# Exploring a minibinder against CutA

The target is the divalent-cation tolerance protein CutA from Rhabditida.

Target sequence: MSILRVVYITVPNENVANTLARSFVEKKLAACVNIVSNVKSVYEWEGKLSEDNELLLIVKTQQSHLESLQEELKQNHPYEVPEFVALPIDYASEPYGKWMLEQTKNK

Starting binder sequence: NEEEEELAGLSGEEREEREAMRRYVDRVIRHHNWSLAQAIKEKDAERARRIIRKLRKVIEEAEAAGSKYQAKRLRRVLKEAERRLRELERELAQ

Co-folded model of the target and the binder:
């Protein structure tokens, strides 16, 4: 499905994860959100190697909702610039892809 | 110190919750400082105000959790952020 998207978002704790996941689904901005605990993030910050424990949201949605999803994320994330990376879904089984589109229709 | 005094008398579970708040606050401060520096460099006062608003929400979270030391750390960061915003707003008004 060329319009289907998966989005990776990291969040700092379980409260933020639950708030965002529920909001995305309730507002039909996502069909499904997987919440993956115990994600170690490794990166360089101010010249030093840093490590964080975070959670990863795997958000199943469609292309037309990416801007709204990003705005909802921005409003409800403690960071001004949270991680938001969207990838196209090259293939989804027909019943699953149809379900994703149906769950992200307003009304 | 003040952090050690706050931890005194807490159960093991309560201490673990305070350590989690400390790590969260550490990350918030890093992201705050980075994003505020970018907003100031770009002369983006609206973004700077939004960044400050997010910091105030985290202060409320720390206070609600009873983490007075972490709230104090965040308030020091907030004071500096507000000073930098006032300077930016003066520059833009010229």
């Amino acid at each position: 499905m060329s319009i289907l998207r998966v989005v990776y978002i990291t969040v700092p704790n379980e409260n933020v994860a639950n708030t965002l996941a529920r909001s995305f689904v309730e507002k039909k901005l996502a069909a499904c959100v997987n919440i993956v605990s115990n994600v170690k993030s490794v990166y360089e910050w101010e010249g030093k190697l840093s490590e964080d424990n975070e959670l990863l949201l795997i958000v199943k949605t469609q292309q037309s909702h990416l801007e709204s999803l990003q705005e909802e994320l921005k409003q409800n994330h403690p960071y001004e610039v949270p991680e938001f990376v969207a990838l196209p879904i090259d293939y989804a089984s027909e019943p699953y892809g149809k379900w994703m589109l149906e769950q992200t229709k307003n009304k | 110190n003040e952090e050690e005094e706050e931890l005194a008398g807490l159960s093991g579970e309560e201490r673990e919750e305070r350590e989690a708040m400390r790590r969260y606050v550490d990350r918030v401060i890093r992201h705050h400082n980075w994003s505020l520096a970018q907003a100031i460099k770009e002369k983006d006062a609206e973004r700077a105000r939004r960044i400050i608003r997010k910091l105030r929400k985290v202060i409320e979270e720390a206070e609600a959790a009873g983490s007075k030391y972490q709230a104090k750390r965040l308030r020091r960061v907030l004071k500096e952020a507000e000073r930098r915003l006032r300077e930016l707003e003066r520059e833009l008004a010229q």

All structures and effects on binding here are a model's predictions, not measurements.

## Variant 1

Q: Are Y to N at position 24, V to Y at 28, R to Y at 50 and K to Y at 54 expected to increase the binder's affinity?

A: No; a large decrease is expected, and no reliable complex emerges. In the starting baseline, binder Y24 rests against target P12 and P78, R50 reaches target E80, and K54 hydrogen-bonds to the backbone of target K74 and H77. Several supports change together, so none can be blamed alone.

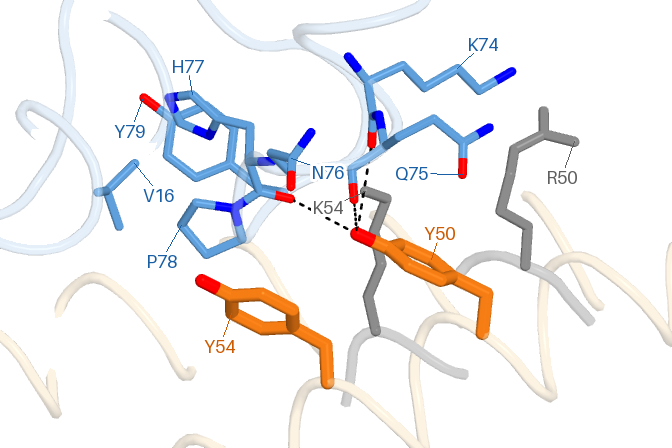
K to Y at 54 and R to Y at 50 near target K74, H77 and P78, with old side chains gray, new ones orange and target residues blue. In every panel, a dashed line is a polar contact in that particular model; the description keeps to bonds found in a majority of the models.

## Variant 2

Q: Would a variant with H to N at position 32, in helix 2, outcompete the baseline?

A: Yes, it is predicted to. The histidine has no lasting contact, whereas asparagine hydrogen-bonds to the backbone of target P78 and E80. Its compact amide probably fits this loop's exposed backbone better. Binder R27 also gains contact with target Y79. This becomes the baseline.

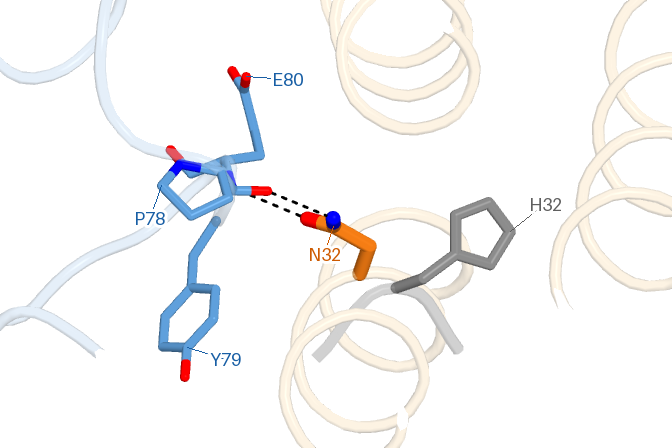
H to N at 32 beside target P78, Y79 and E80.

## Variant 3

Q: Does D to N at position 44, in a binder loop, give better affinity?

A: No, predicted affinity is about equal. Neither residue keeps contact with the target, so the charge here seems unimportant. The baseline stays.

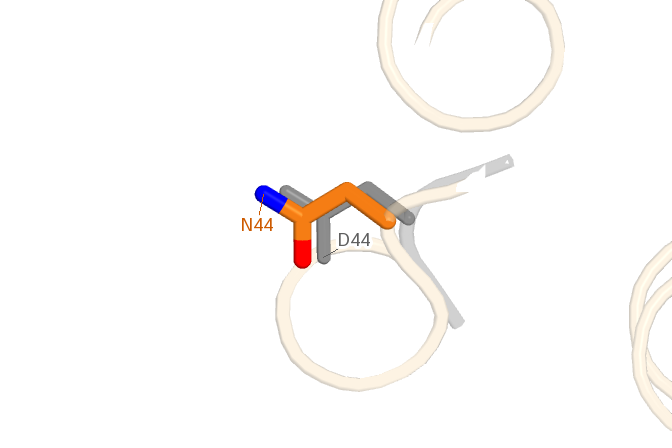
D to N at 44, with no target residue close enough to draw.

## Variant 4

Q: Does the binder bind better with R to Y at position 30, in helix 2?

A: No, worse in the model. Arginine hydrogen-bonds to target Y43 and S50 while lying against W45. Tyrosine keeps only the packing, suggesting that these strands favor a flexible side chain with a hydrogen-bonding tip. Arginine stays.

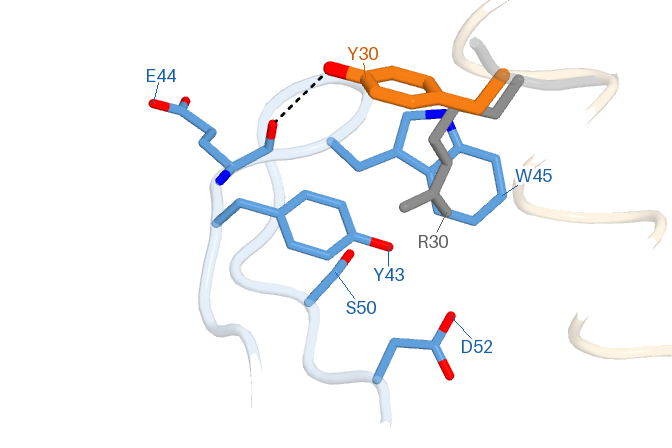
R to Y at 30 near target Y43, W45 and S50.

## Variant 5

Q: Should Y to A at position 24, in helix 2, be considered a gain-of-binding change?

A: No, it loses a great deal of predicted binding. Tyrosine lies against target P12 and P78, and aromatic rings pack well on prolines. With only a methyl group left, the model cannot place the binder with confidence. Y24 looks like an anchor and is kept.

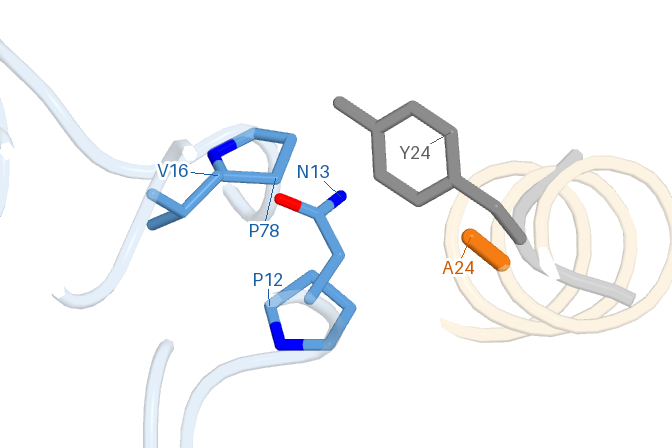
Y to A at 24 near target P12, N13 and P78.

## Variant 6

Q: Does V to T at position 28, in helix 2, hurt binding?

A: Yes, it is predicted to hurt. Valine packs against target Y79, while threonine only grazes it. They are similar in shape, so replacing a methyl with a hydroxyl probably weakens a nonpolar contact. Valine stays.

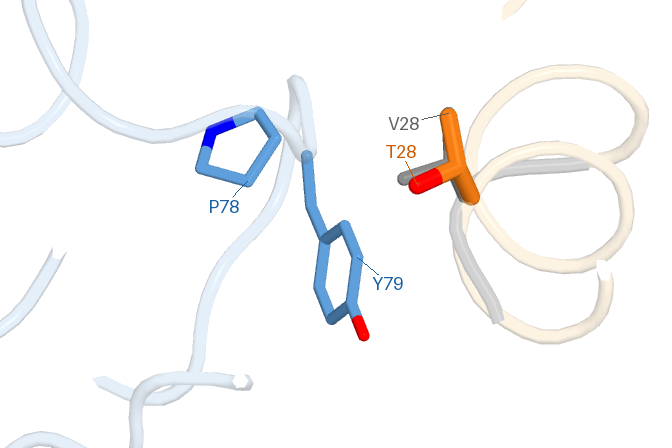
V to T at 28 beside target P78 and Y79.

## Variant 7

Q: Is R to E at position 47, in helix 3, expected to increase affinity?

A: No; a large decrease is expected. Both residues lie against target E80, but glutamate brings a negative charge beside another. Repulsion is the likely cause, and the change is dropped.

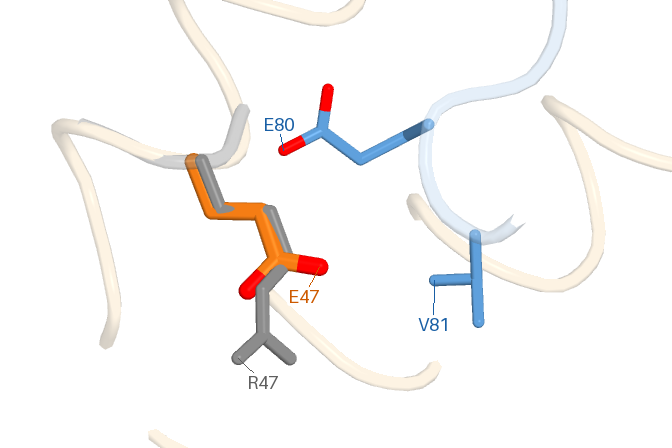
R to E at 47 near target E80 and V81.

## Variant 8

Q: Would a variant with R to K at position 30, H to R at 31, R to M at 47 and I to V at 51 outcompete the baseline?

A: Yes, the model expects it would. Binder R31 keeps the histidine's contact with target Y79, adds packing on W45 and hydrogen-bonds to the V81 backbone. Binder K30 still bonds to target Y43, though no longer to S50. Binder M47 and V51 lie against target E80 like their predecessors, and Y24 gains contact with target N13.

The arginine's reach is a plausible contributor, but this variant cannot separate the changes. All four enter the baseline.

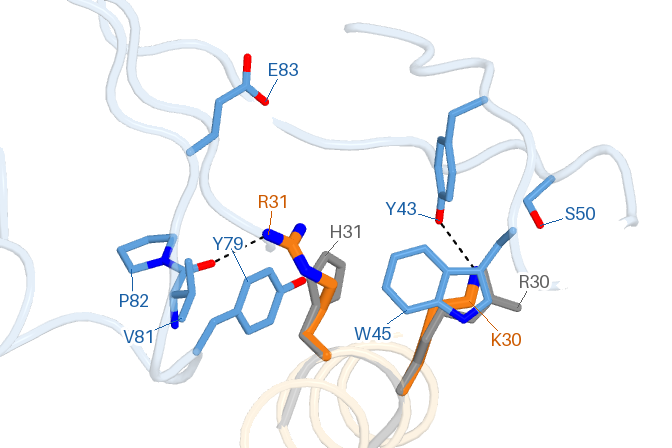
R to K at 30 and H to R at 31 near target Y43, W45, Y79 and V81.

## Variant 9

Q: Does E to A at position 17, in helix 2, give better affinity?

A: No, computed affinity is about equal. Neither side chain engages the target steadily, and the baseline is unchanged.

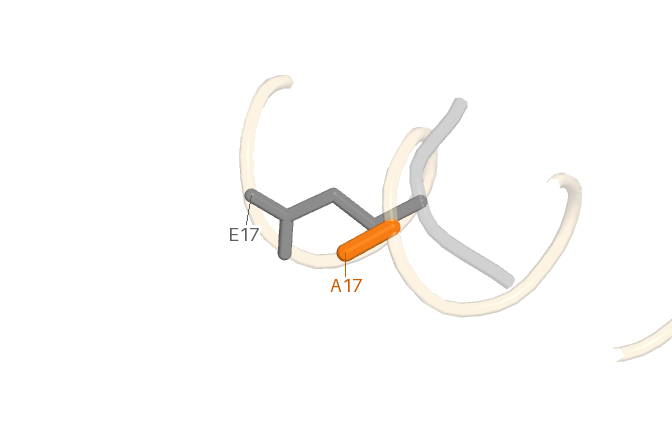
E to A at 17, with no target residue within drawing range.

## Variant 10

Q: Does the binder bind better with V to A at position 28, K to R at 30, R to H at 31 and M to R at 47?

A: No, it is predicted to bind far worse. Binder H31 lacks the arginine's contacts with target W45 and V81, and A28 offers less nonpolar surface near target Y79. These losses may outweigh the new bonds that binder R47 and S35 make to target E80. The set is dropped.

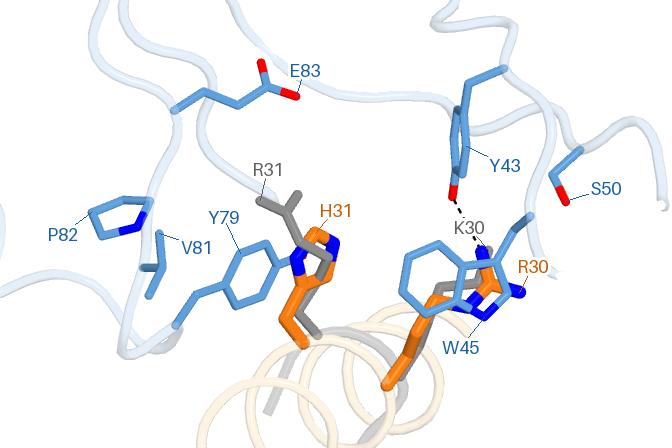
K to R at 30 and R to H at 31 near target Y43, W45 and V81.

## Variant 11

Q: Should K to S at position 30, R to S at 31, V to L at 51 and K to E at 57 together count as a gain of binding?

A: No, the model shows a large loss. The serines seem too short: binder S30 bonds to target W45 but misses Y43, and S31 merely brushes target Y79 and E80. Binder R27 trades target P12 for Y43 and a salt bridge with D52. Binder L51 still meets target E80, while position 57 loses its faint touch on target Q75. None of the changes is kept.

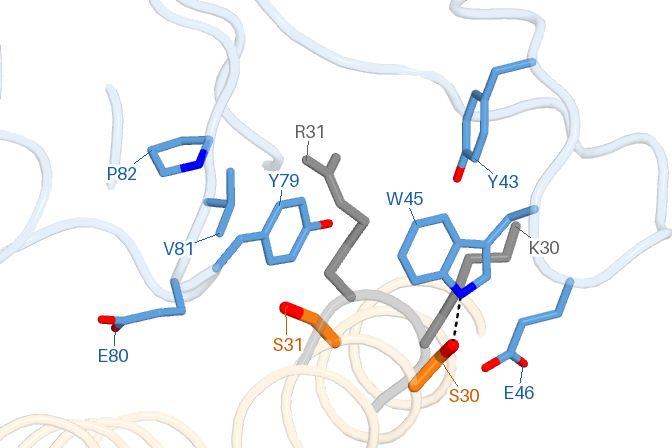
R to S at 31 and K to S at 30 near target Y43, W45 and Y79.

## Variant 12

Q: Do Y to H at position 24, V to A at 28, R to K at 50 and K to E at 57 hurt binding?

A: Yes, severely in the prediction, which finds no dependable bound arrangement. The changes replace the binder's tyrosine on target P12 and P78 and its arginine paired with target E80. Histidine may be a poor substitute for that tyrosine, though it is not tested alone. The baseline stays.

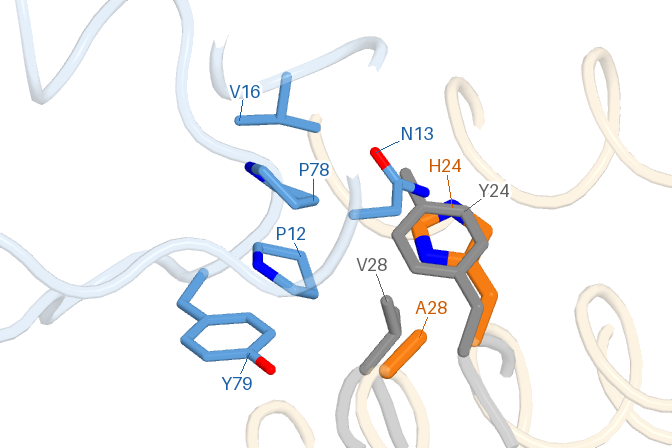
Y to H at 24 and V to A at 28, overlaid on the baseline's pose near target P12, P78 and Y79.

## Variant 13

Q: Are E to P at position 13, K to R at 30, N to F at 32 and E to A at 42 expected to increase affinity?

A: No; a large decrease is expected. Phenylalanine cannot make the asparagine's hydrogen bonds to the backbone of target P78 and E80, and binder R27 loses its bond to target N53. A new salt bridge from binder R30 to target D52 evidently does not compensate. Binder positions 13 and 42 make no steady contact, although proline could disturb helix 2. The set is dropped.

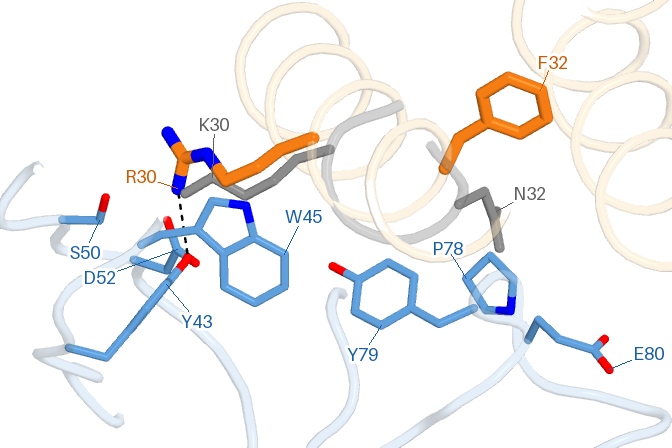
K to R at 30 and N to F at 32 near target Y43, D52, P78 and E80.

## Variant 14

Q: Would a variant with Y to M at position 24, R to Y at 31, R to N at 50 and V to Y at 51 outcompete the baseline?

A: No, it is predicted to lose by a wide margin, with no trustworthy placement on the target. It gives up the binder's ring at 24 and both arginines that bond to target V81 and E80, while adding bulk at 51. Any of these could matter. The baseline stays.

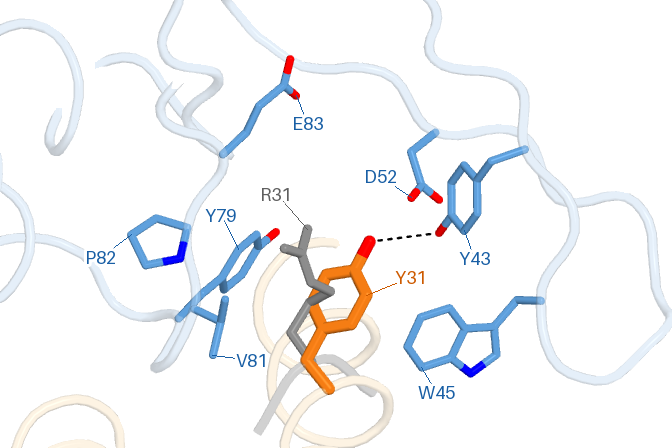
R to Y at 31 near target W45, Y79 and V81.

## Variant 15

Q: Does R to Q at position 31 give better affinity?

A: No, predicted affinity is poorer. Glutamine keeps contact with target Y79 but loses W45 and the V81 backbone bond, and binder Y24 no longer meets target N13. This single change suggests that arginine's length and charged tip are useful here, and arginine stays.

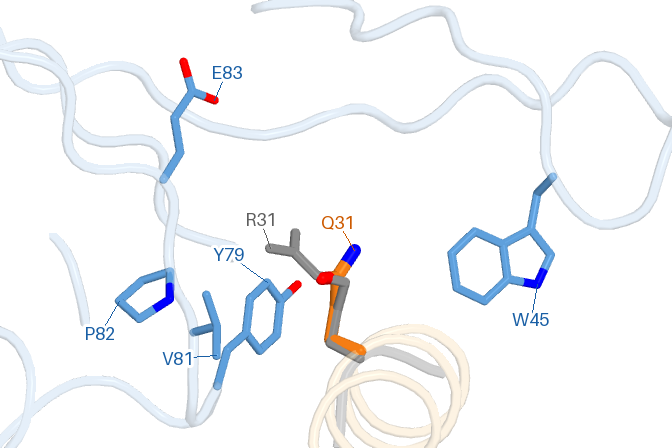
R to Q at 31 near target W45, Y79 and V81.

## Variant 16

Q: Does the binder bind better with Y to M at position 24, V to I at 28, R to P at 31 and R to Y at 50?

A: No, far worse in the model, which settles on no convincing complex. The binder again gives up its aromatic anchor and its salt-bridging arginine beside target E80. Proline also removes the side chain that reaches target V81 and may kink helix 2. Nothing is carried forward.

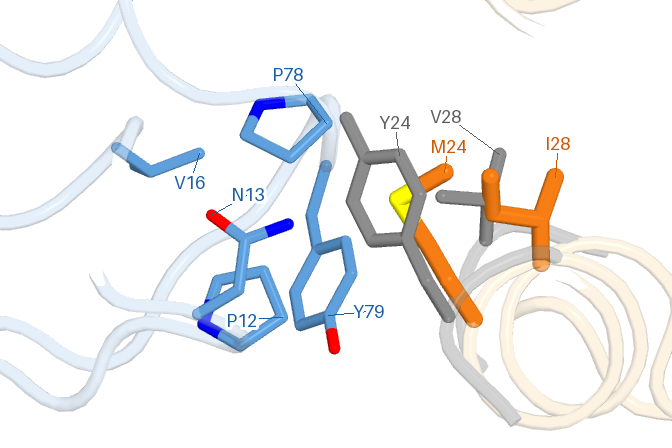
Y to M at 24 and V to I at 28, superimposed on the baseline's pose near target P12, P78 and Y79.

## Variant 17

Q: Should S to A at position 35, in helix 2, be considered a gain-of-binding change?

A: Yes, it gains predicted binding. Both residues sit against target E80, so the contacts do not explain the gain. Alanine's stronger preference for helices may contribute. This becomes the baseline.

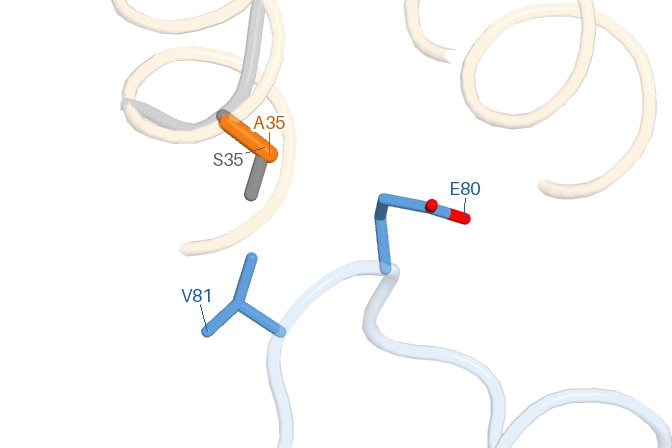
S to A at 35 beside target E80 and V81.

## Variant 18

Q: Do K to R at position 30, R to H at 31, A to S at 35 and R to E at 76 hurt binding?

A: Yes, they are predicted to hurt greatly. Binder H31 loses the bond to the target V81 backbone, and S35 undoes the preceding gain, which together may explain the drop. Binder R30 adds a bond to target S50, while position 76, in helix 4, has no lasting target contact. The baseline stays.

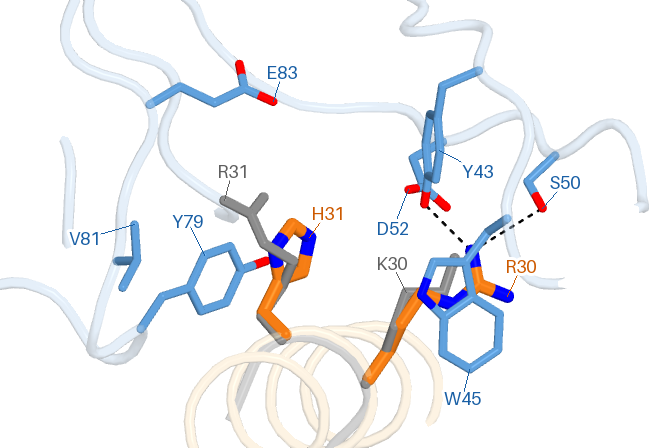
K to R at 30 and R to H at 31 near target Y43, S50, Y79 and V81.

## Variant 19

Q: Is K to R at position 30, on its own, expected to increase affinity?

A: No; essentially no change is expected. Both residues bond to target Y43 and lie against W45, and arginine's extra bond to target S50 brings no evident benefit. The losses in variants 10, 13 and 18 therefore probably come from their other changes. Lysine stays.

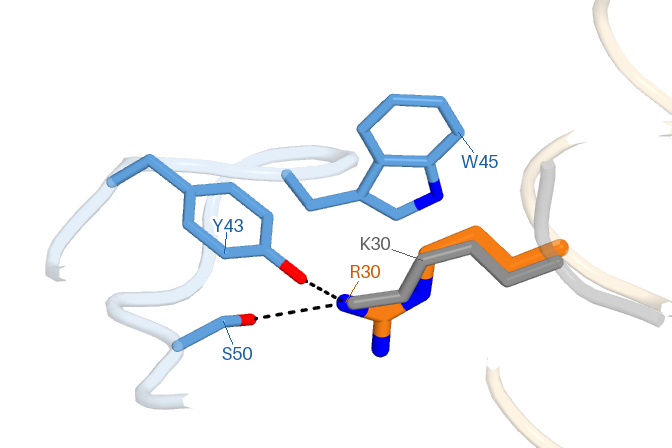
K to R at 30 near target Y43, W45 and S50.

## What the target wants

The best design is variant 17, with a confidently modelled interface and far better predicted binding than the start. It carries R to K at 30, H to R at 31, H to N at 32, S to A at 35, R to M at 47 and I to V at 51.

Final binder sequence: NEEEEELAGLSGEEREEREAMRRYVDRVIKRNNWALAQAIKEKDAEMARRVIRKLRKVIEEAEAAGSKYQAKRLRRVLKEAERRLRELERELAQ

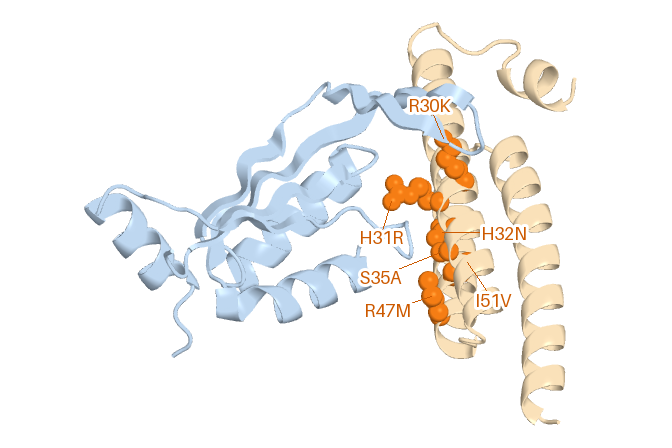
The final complex, with the target pale blue, the binder pale orange and side chains that differ from the start as orange spheres.

The predictions favor a binder whose helices 2 and 3 hold the target loop from H77 to V81, with helix 2 also reaching target P12, Y43 and W45. On helix 2, they favor tyrosine at 24 against the target's prolines, nonpolar valine at 28, and lysine or arginine at 30 to bond with target Y43. Arginine at 31 and asparagine at 32 bond to the loop's backbone, and alanine is preferred to serine at 35.

On helix 3, binder M47, R50 and V51 surround target E80, with R50 supplying a salt bridge, though their individual contributions are not isolated. Binder R27, W34 and K54 also carry the modelled interface, but none is changed alone.

The predictions disfavor removing the ring at binder position 24, threonine at 28, tyrosine at 30, shorter side chains at 31 and a negative charge at 47 beside target E80. The single changes away from the interface, at binder positions 17 and 44, make little predicted difference.